The site on this bacterial RNA 2',3'-cyclic phosphodiesterase mixes exposed phenylalanines and prolines with arginines and a lysine. A binder has to cover the greasy patches while giving the neighboring charges something to replace the water it pushes away.

Target sequence: MRLFVALEIPSVVRENFAALVRDLRSVAPLVKWARSENFHITLKFIGEVKDAKLAGIVSALQLLCGVYVGVHNHPVNVCFRGLGFFPNEKHPRVFWAGIEASSNLRALASDIERATEKLGIQRKQRPFSPHLTLARFEHPRLPEKLRSAIQENAARDFGSLRTNQFHLIESKLKSSGAEYTTVESFPFAAAEA

Starting design, a helical minibinder of 63 residues: MYKYFNTPEDREWFEGLKDMYEEEGLASVADFVQDMYFEMGQDMDQEQLREFMKEFKEEYDAQ

Predicted complex (target, then binder):
């Protein structure tokens, strides 16, 4: 199973990014644009694991969230700010929207790393860099029209989210792209009234 | 002959990773590469990652 841990994107924010993608696709239709139903914020790429490990992963994440609820943890706030590229704009492989988040998101990502490390899943050393993937580049060249269109949208408001849960997601690779299935949902704070 | 750095696209990939290596160090590159391969719909086990990082370091040192 290919697994990752992520935050879900609410429909208003998803529609804002879908509108951006439609505008940019008209300028660069050959780019591999992410599907709006696949938008997410990754907390951890777990990777390929044996199916037998799934129950242990679910139990570890449930235990972590039980502790968070028991100490009255707060929801996470995310604002989307800026557009960027990995590794960088000169050699782009991924085009993304950046985020600013409450400090408890980084703490949550760190705790997920520790919880899964106890199961033999490699802990990452690179600092947590939350983002929302908008496109992938097979050829690391940014057409000038696309570069200009991205710059014109750099200050665009894509909204914000507040969430009290994260999800364990299975990624199945299809000829039409990745298909995501939520395996389990994990509340880490009480829902607000 | 490299496994991971043979095409012009692979060369552009190397140049981006080179910038990251110089700013963040080798461990950061390894983590990033593994995550980015997953993001692009690929998987990289520990042996593949080790081979990738060996080729990356060899190419970097040859500069």
């Amino acid at each position: 199973m290919r697994l990752f841990v992520a935050l879900e994107i609410p429909s208003v924010v998803r529609e804002n990014f879908a509108a951006l993608v439609r505008d940019l696709r008209s300028v660069a239709p050959l780019v591999k644009w992410a599907r709006s139903e696949n938008f997410h914020i990754t907390l951890k790429f777990i990777g390929e694991v044996k199916d037998a490990k799934l129950a242990g992963i679910v139990s570890a994440l449930q235990l972590l969230c039980g502790v968070y609820v028991g100490v009255h943890n707060h929801p996470v706030n995310v604002c989307f700010r800026g557009l960027g590229f990995f590794p960088n704009e000169k050699h782009p492989r991924v085009f993304w929207a950046g985020i600013e988040a409450s400090s408890n998101l980084r703490a949550l990502a760190s705790d997920i790393e520790r919880a899964t490390e106890k199961l033999g899943i490699q802990r990452k050393q690179r600092p947590f860099s939350p983002h929302l993937t908008l496109a992938r580049f097979e050829h690391p060249r940014l057409p000038e029209k696309l570069r200009s269109a991205i710059q014109e949208n750099a200050a665009r408001d894509f909204g914000s989210l507040r969430t009290n849960q994260f999800h364990l997601i299975e990624s199945k690779l299809k000829s039409s792209g990745a298909e995501y299935t939520t395996v389990e949902s994990f509340p880490f704070a009480a829902a607000e009234a | 002959m490299y496994k991971y750095f043979n095409t012009p696209e692979d060369r552009e990939w190397f140049e981006g990773l080179k910038d990251m290596y110089e700013e963040e160090g080798l461990a950061s590159v390894a983590d990033f590469v593994q995550d980015m391969y997953f993001e692009m719909g690929q998987d990289m086990d520990q042996e593949q990652l080790r081979e990738f990082m060996k080729e990356f370091k060899e190419e970097y040192d040859a500069q």

Nothing here is measured: structures and outcomes alike are computed. Every swap is made in the binder, on the best design so far, called the current lead.

## Round 1: positions 9 and 28

Problem: Would tyrosines in place of Glu9 and Ser28 outcompete the starting design?

Solution: Plausibly yes, by prediction, and both carry forward. On the first helix, Glu9 only grazes the target, whereas Tyr9 hydrogen-bonds to target Arg93 and the Phe137 backbone and lies against Glu138 and His139. On the second, Tyr28 keeps serine's contact with target Arg126 and adds Pro127. Either ring may help by covering more surface.

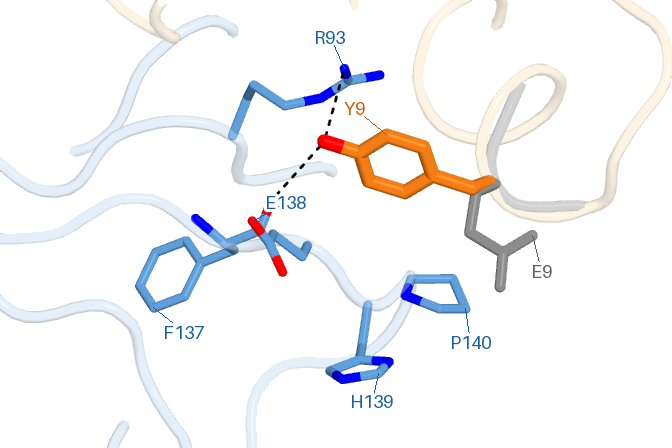
Tyrosine (orange) replaces Glu9 (gray) near target Arg93 and Phe137 through Pro140 (blue). The close-ups each come from a single predicted structure, whose polar contacts are dashed; a bond that most other predictions lack is treated as absent in the text.

## Round 2: positions 28 and 39

Problem: Suppose lysine goes in place of Tyr28 and tyrosine in place of Glu39. Is that an upgrade?

Solution: No, a steep predicted downgrade, with no reliable binding pose. Lysine may be repelled by target Arg126, and a bulky ring may not fit where Glu39, on the second helix, hydrogen-bonds to target Thr133 and Arg136.

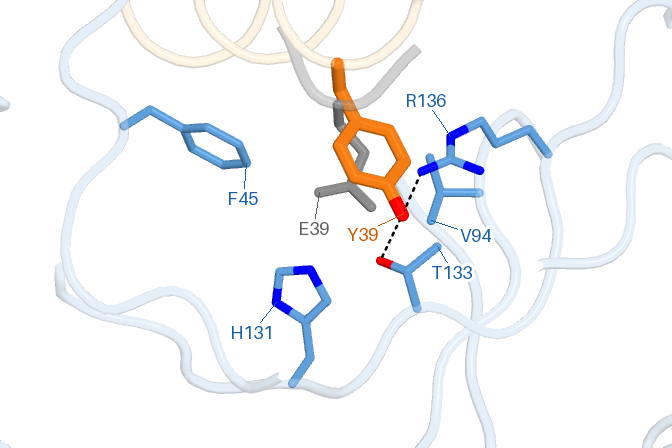
Tyrosine replaces Glu39 near target Phe45, Thr133 and Arg136.

## Round 3: positions 12 and 39

Problem: How do tryptophan in place of Glu12 and methionine in place of Glu39 rate?

Solution: Harmful to predicted binding, most likely. Both still touch the target, but the hydrogen bonds to its His91 and Thr133 disappear, as does binder Tyr9's hold on target Arg93. Greasy contact seems a poor substitute.

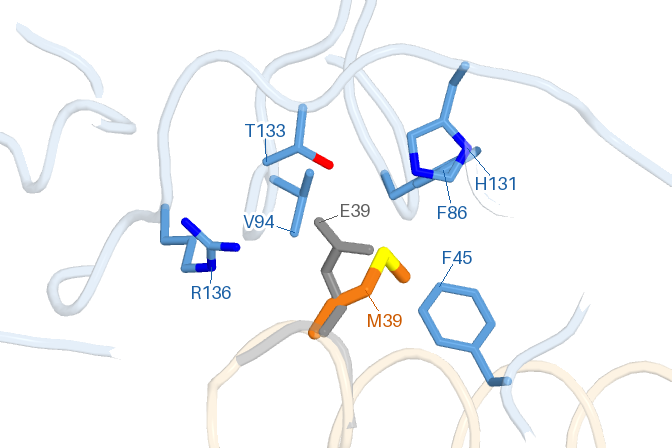
Methionine replaces Glu39 near target Phe45, Phe86 and Thr133.

## Round 4: positions 28 and 40

Problem: Briefly, what do histidine in place of Tyr28 and glutamine in place of Met40 do?

Solution: They impair modelled binding. His28 no longer reaches target Pro127, and the more polar Gln40 slips off target Arg93, where methionine rests. Neither is isolated as the cause.

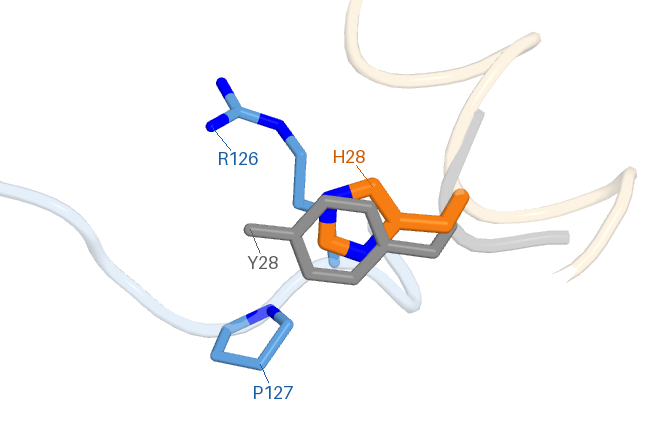
Histidine replaces Tyr28 beside target Arg126 and Pro127.

## Round 5: positions 16, 27 and 43

Problem: Where do proline in place of Gly16, valine in place of Ala27 and phenylalanine in place of Asp43 rank?

Solution: Far below the current lead in predicted binding. Pro16 and Val27 gain contact, but proline tends to disrupt helices, and Phe43 gives up a loop's salt bridge to target Arg2.

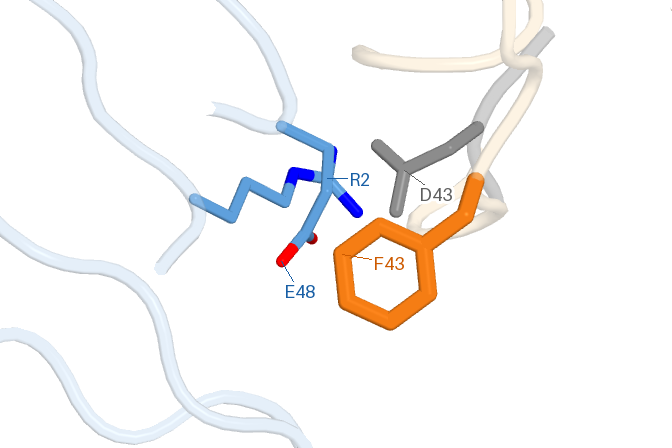
Phenylalanine replaces Asp43 near target Arg2 and Glu48.

## Round 6: positions 12 and 28

Problem: Do serine in place of Glu12 and phenylalanine in place of Tyr28 raise, lower or preserve binding?

Solution: They are predicted to preserve it, so the current lead stays. Ser12 still hydrogen-bonds to target His91, and Phe28 still covers target Arg126 and Pro127. The charge at 12 and hydroxyl at 28 look dispensable.

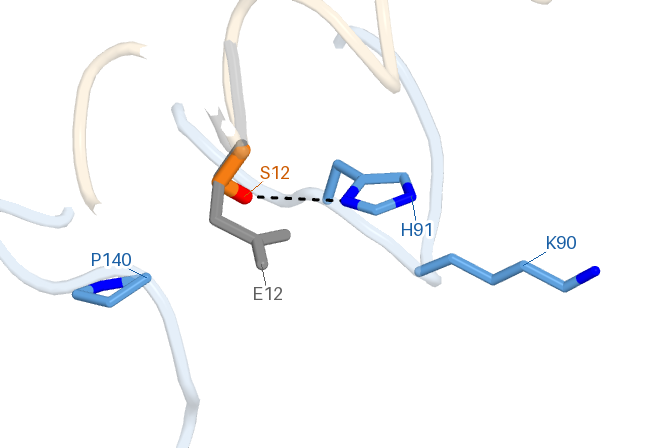
Serine replaces Glu12 near target His91 and Pro140.

## Round 7: positions 9 and 28

Problem: Would glutamate in place of Tyr9 and asparagine in place of Tyr28 outcompete the current lead?

Solution: Plausibly not; the models look evenly matched, and the tyrosines stay. Position 9 loses its hydrogen bonds and 28 loses target Pro127. Binder Glu24 picks up the salt bridge to target Arg126 that binder Asp35 drops, but the contacts do not really explain the tie.

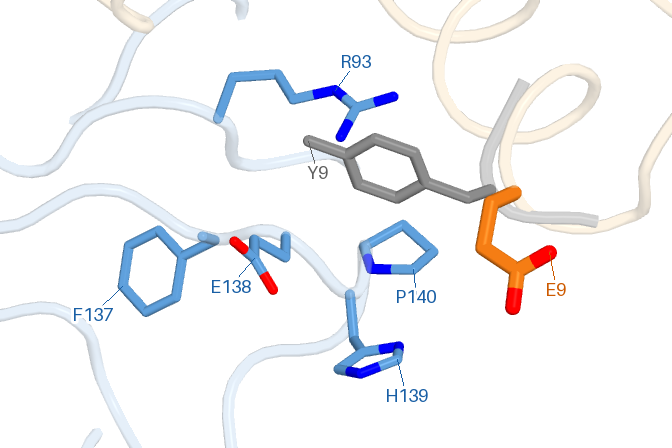
Glutamate replaces Tyr9 near target Arg93, Glu138 and His139.

## Round 8: positions 9 and 28

Problem: Suppose isoleucine goes in place of Tyr9 and tryptophan in place of Tyr28. Is that an upgrade?

Solution: No, a predicted downgrade. Trp28 keeps tyrosine's partners, while Ile9 loses target Arg93 and Phe137. Glutamate loses those too in a variant that ties, so that alone cannot be the explanation.

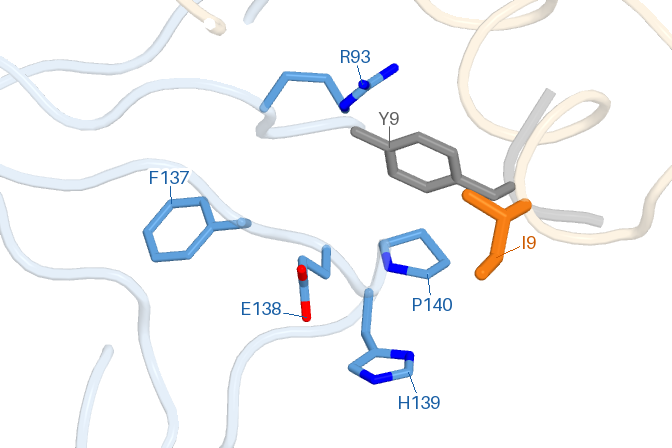
Isoleucine replaces Tyr9 near target Arg93, Glu138 and His139.

## Round 9: positions 15, 39 and 42

Problem: How do valine in place of Glu15, threonine in place of Glu39 and asparagine in place of Gln42 rate?

Solution: Very harmful, most likely: the prediction finds no dependable pose. Glu15's contact with target His91 and Glu39's hydrogen bonds are both at stake, and valine and threonine, which branch near the backbone, suit helices poorly.

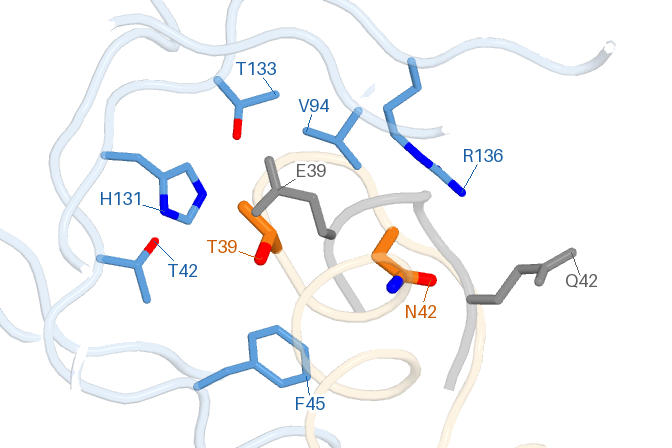
Threonine replaces Glu39 and asparagine replaces Gln42, with target Phe45, Thr133 and Arg136 shown.

## Round 10: positions 12 and 13

Problem: Briefly, what do aspartate in place of Glu12 and phenylalanine in place of Trp13 do?

Solution: They improve predicted binding, and both join the current lead. Asp12 keeps the hydrogen bond to target His91 and now nestles against it too. Phe13, like tryptophan, rests on target Pro87 and Arg93. The smaller pair may simply fit more snugly.

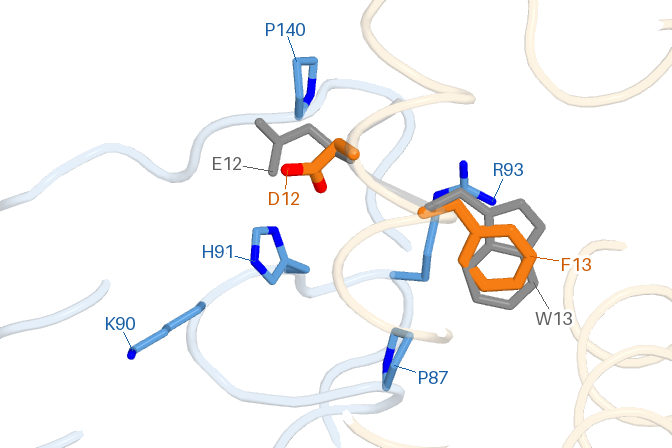
Aspartate replaces Glu12 and phenylalanine replaces Trp13 near target Pro87, His91 and Arg93.

## Round 11: positions 13 and 32

Problem: Where do isoleucines in place of Phe13 and Phe32 rank?

Solution: Far below the current lead in the model. Both lose target Pro87, which the rings approach from separate helices. Ile32 still meets target Phe86 and Arg126, but perhaps fills that space less well than a flat ring.

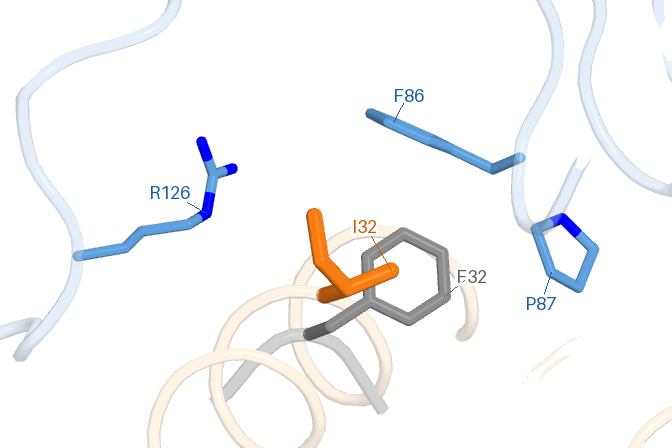
Isoleucine replaces Phe32 near target Phe86, Pro87 and Arg126.

## Round 12: positions 31, 36 and 41

Problem: Do valines in place of Asp31 and Met36, with phenylalanine in place of Gly41, raise, lower or preserve binding?

Solution: They sharply lower predicted binding, leaving no trustworthy pose. Valine cannot reproduce Asp31's hydrogen bonds to the target backbone at Gln125 and Arg126, and may fall short of target Phe86 and Val94, which Met36 touches. The loop may also miss glycine's flexibility.

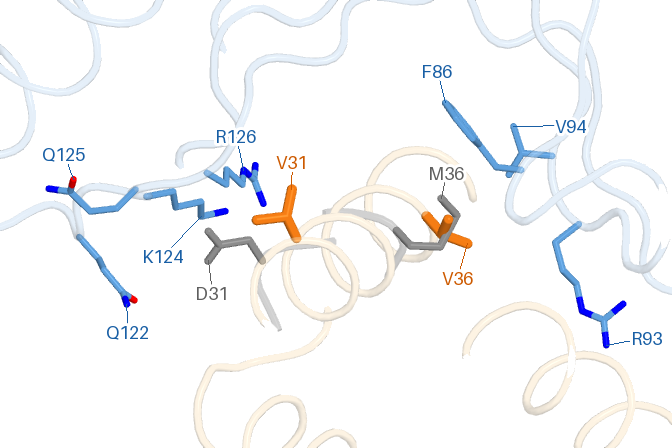
Valines replace Asp31 and Met36 near target Phe86, Val94, Gln125 and Arg126.

## Round 13: positions 32, 34 and 35

Problem: Would methionine in place of Phe32, histidine in place of Gln34 and glutamate in place of Asp35 outcompete the current lead?

Solution: No, they are predicted to lose badly. Met32 misses target Pro87, His34 stays peripheral, and Glu35 retains the salt bridges to target Lys124 and Arg126. Binder Met36, Glu39 and Met40 also shed contacts, suggesting the second helix sits differently.

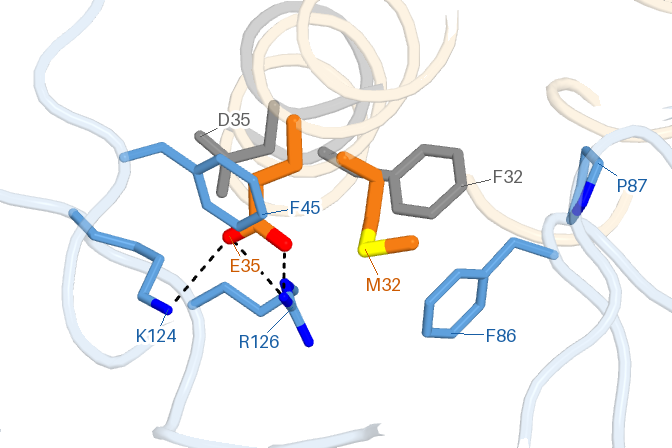
Methionine replaces Phe32 and glutamate replaces Asp35 near target Phe86, Lys124 and Arg126.

## Round 14: positions 9, 13 and 34

Problem: Suppose phenylalanines go in place of Tyr9 and Gln34, and valine in place of Phe13. Is that an upgrade?

Solution: No, more of a wash in the model, and none is kept. Phe9 forfeits tyrosine's hydrogen bonds and Val13 loses target Pro87, but Phe34 settles onto target Phe45 and Ile46, possibly compensating.

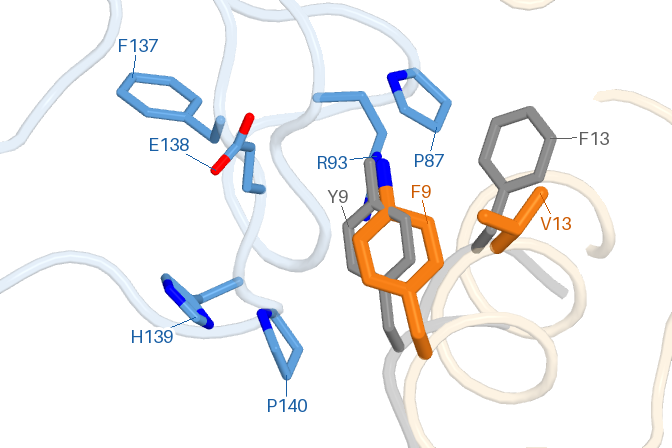
Phenylalanine replaces Tyr9 and valine replaces Phe13 near target Pro87, Arg93 and His139.

## Round 15: positions 32 and 35

Problem: How do leucine in place of Phe32 and tyrosine in place of Asp35 rate?

Solution: Very harmful to predicted binding, most likely. Leu32 lets go of target Arg126. Tyr35 hydrogen-bonds to target His131 but abandons the salt bridges to Lys124 and Arg126, probably leaving that basic loop poorly partnered.

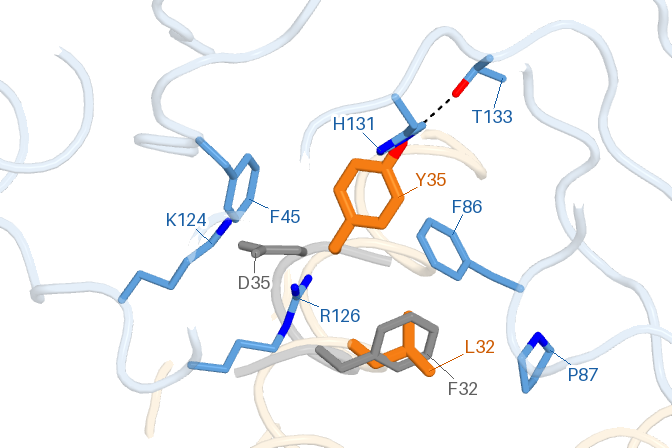
Leucine replaces Phe32 and tyrosine replaces Asp35 near target Lys124, Arg126 and His131.

## Round 16: positions 36, 39 and 61

Problem: Briefly, what do tyrosine in place of Met36, aspartate in place of Glu39 and asparagine in place of Asp61 do?

Solution: They improve predicted binding, and all carry forward. Tyr36 stays on target Val94 and trades Phe86 for a hydrogen bond to Arg93. Asp39 gives up target Thr133 but touches Phe45 and keeps a salt bridge to Arg136, so the charge may be what counts. Position 61, on the third helix, makes no lasting contact.

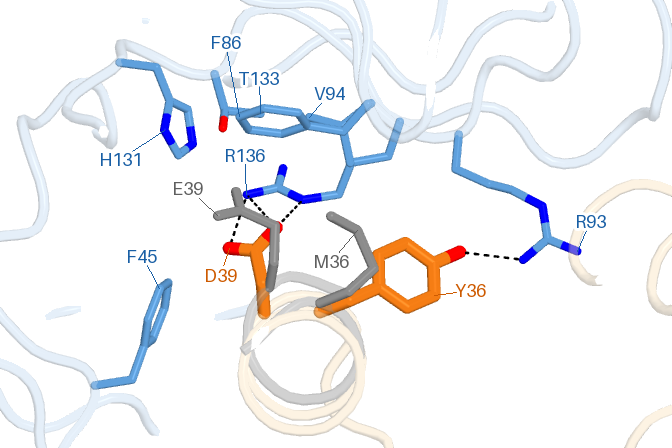
Tyrosine replaces Met36 and aspartate replaces Glu39 near target Arg93, Val94 and Arg136.

## Round 17: positions 35 and 38

Problem: Where do glutamate in place of Asp35 and tyrosine in place of Phe38 rank?

Solution: Below the current lead in predicted binding. The longer Glu35 bridges to target Arg126 but no longer Lys124. Tyr38 keeps phenylalanine's contacts with target Arg2, Phe4, Phe45 and Gly47, though its hydroxyl may be awkward to bury there.

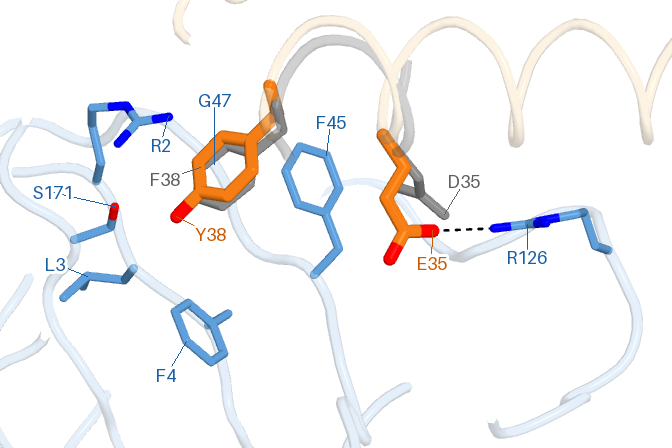
Glutamate replaces Asp35 and tyrosine replaces Phe38 near target Phe4, Phe45 and Arg126.

## What this target wants

The best design comes from round 16 and is predicted to bind far better than the start. It carries Tyr9, Asp12, Phe13, Tyr28, Tyr36, Asp39 and Asn61.

Final sequence: MYKYFNTPYDRDFFEGLKDMYEEEGLAYVADFVQDYYFDMGQDMDQEQLREFMKEFKEEYNAQ

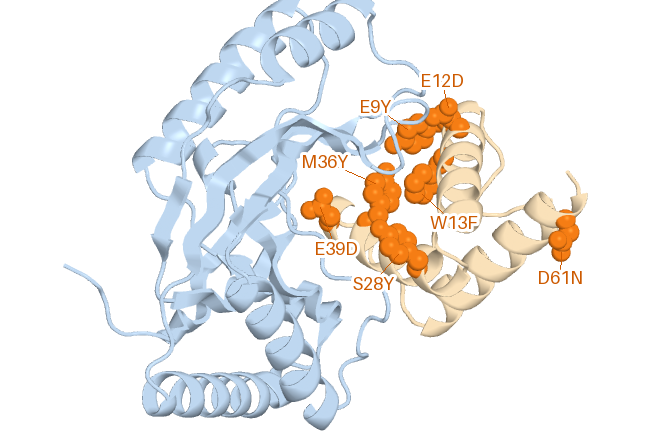
The final complex, with the target pale blue, the binder pale orange and changed side chains as orange spheres.

Because the swaps come in groups, each position's role is an inference. The predictions favor a second helix that interleaves rings and short acids. Binder Phe32 covers target Phe86, Tyr36 meets Arg93 and Val94, and Phe38 lies on Phe4 and Phe45. Binder Asp31 and Asp35 hold the target's Lys124 to Arg126 loop, Asp39 pairs with Arg136, and Asp43, just past the helix, with Arg2.

On the first helix, they favor a small hydrogen-bonding residue at 12 for target His91 and phenylalanine at 13 over Pro87. Tyrosines at 9 and 28 serve well, though some alternatives tie.

They disfavor removing the acids at 31, 35, 39 or 43, lengthening Asp35, replacing Phe32 with a nonaromatic side chain, and putting proline inside the first helix or lysine beside target Arg126.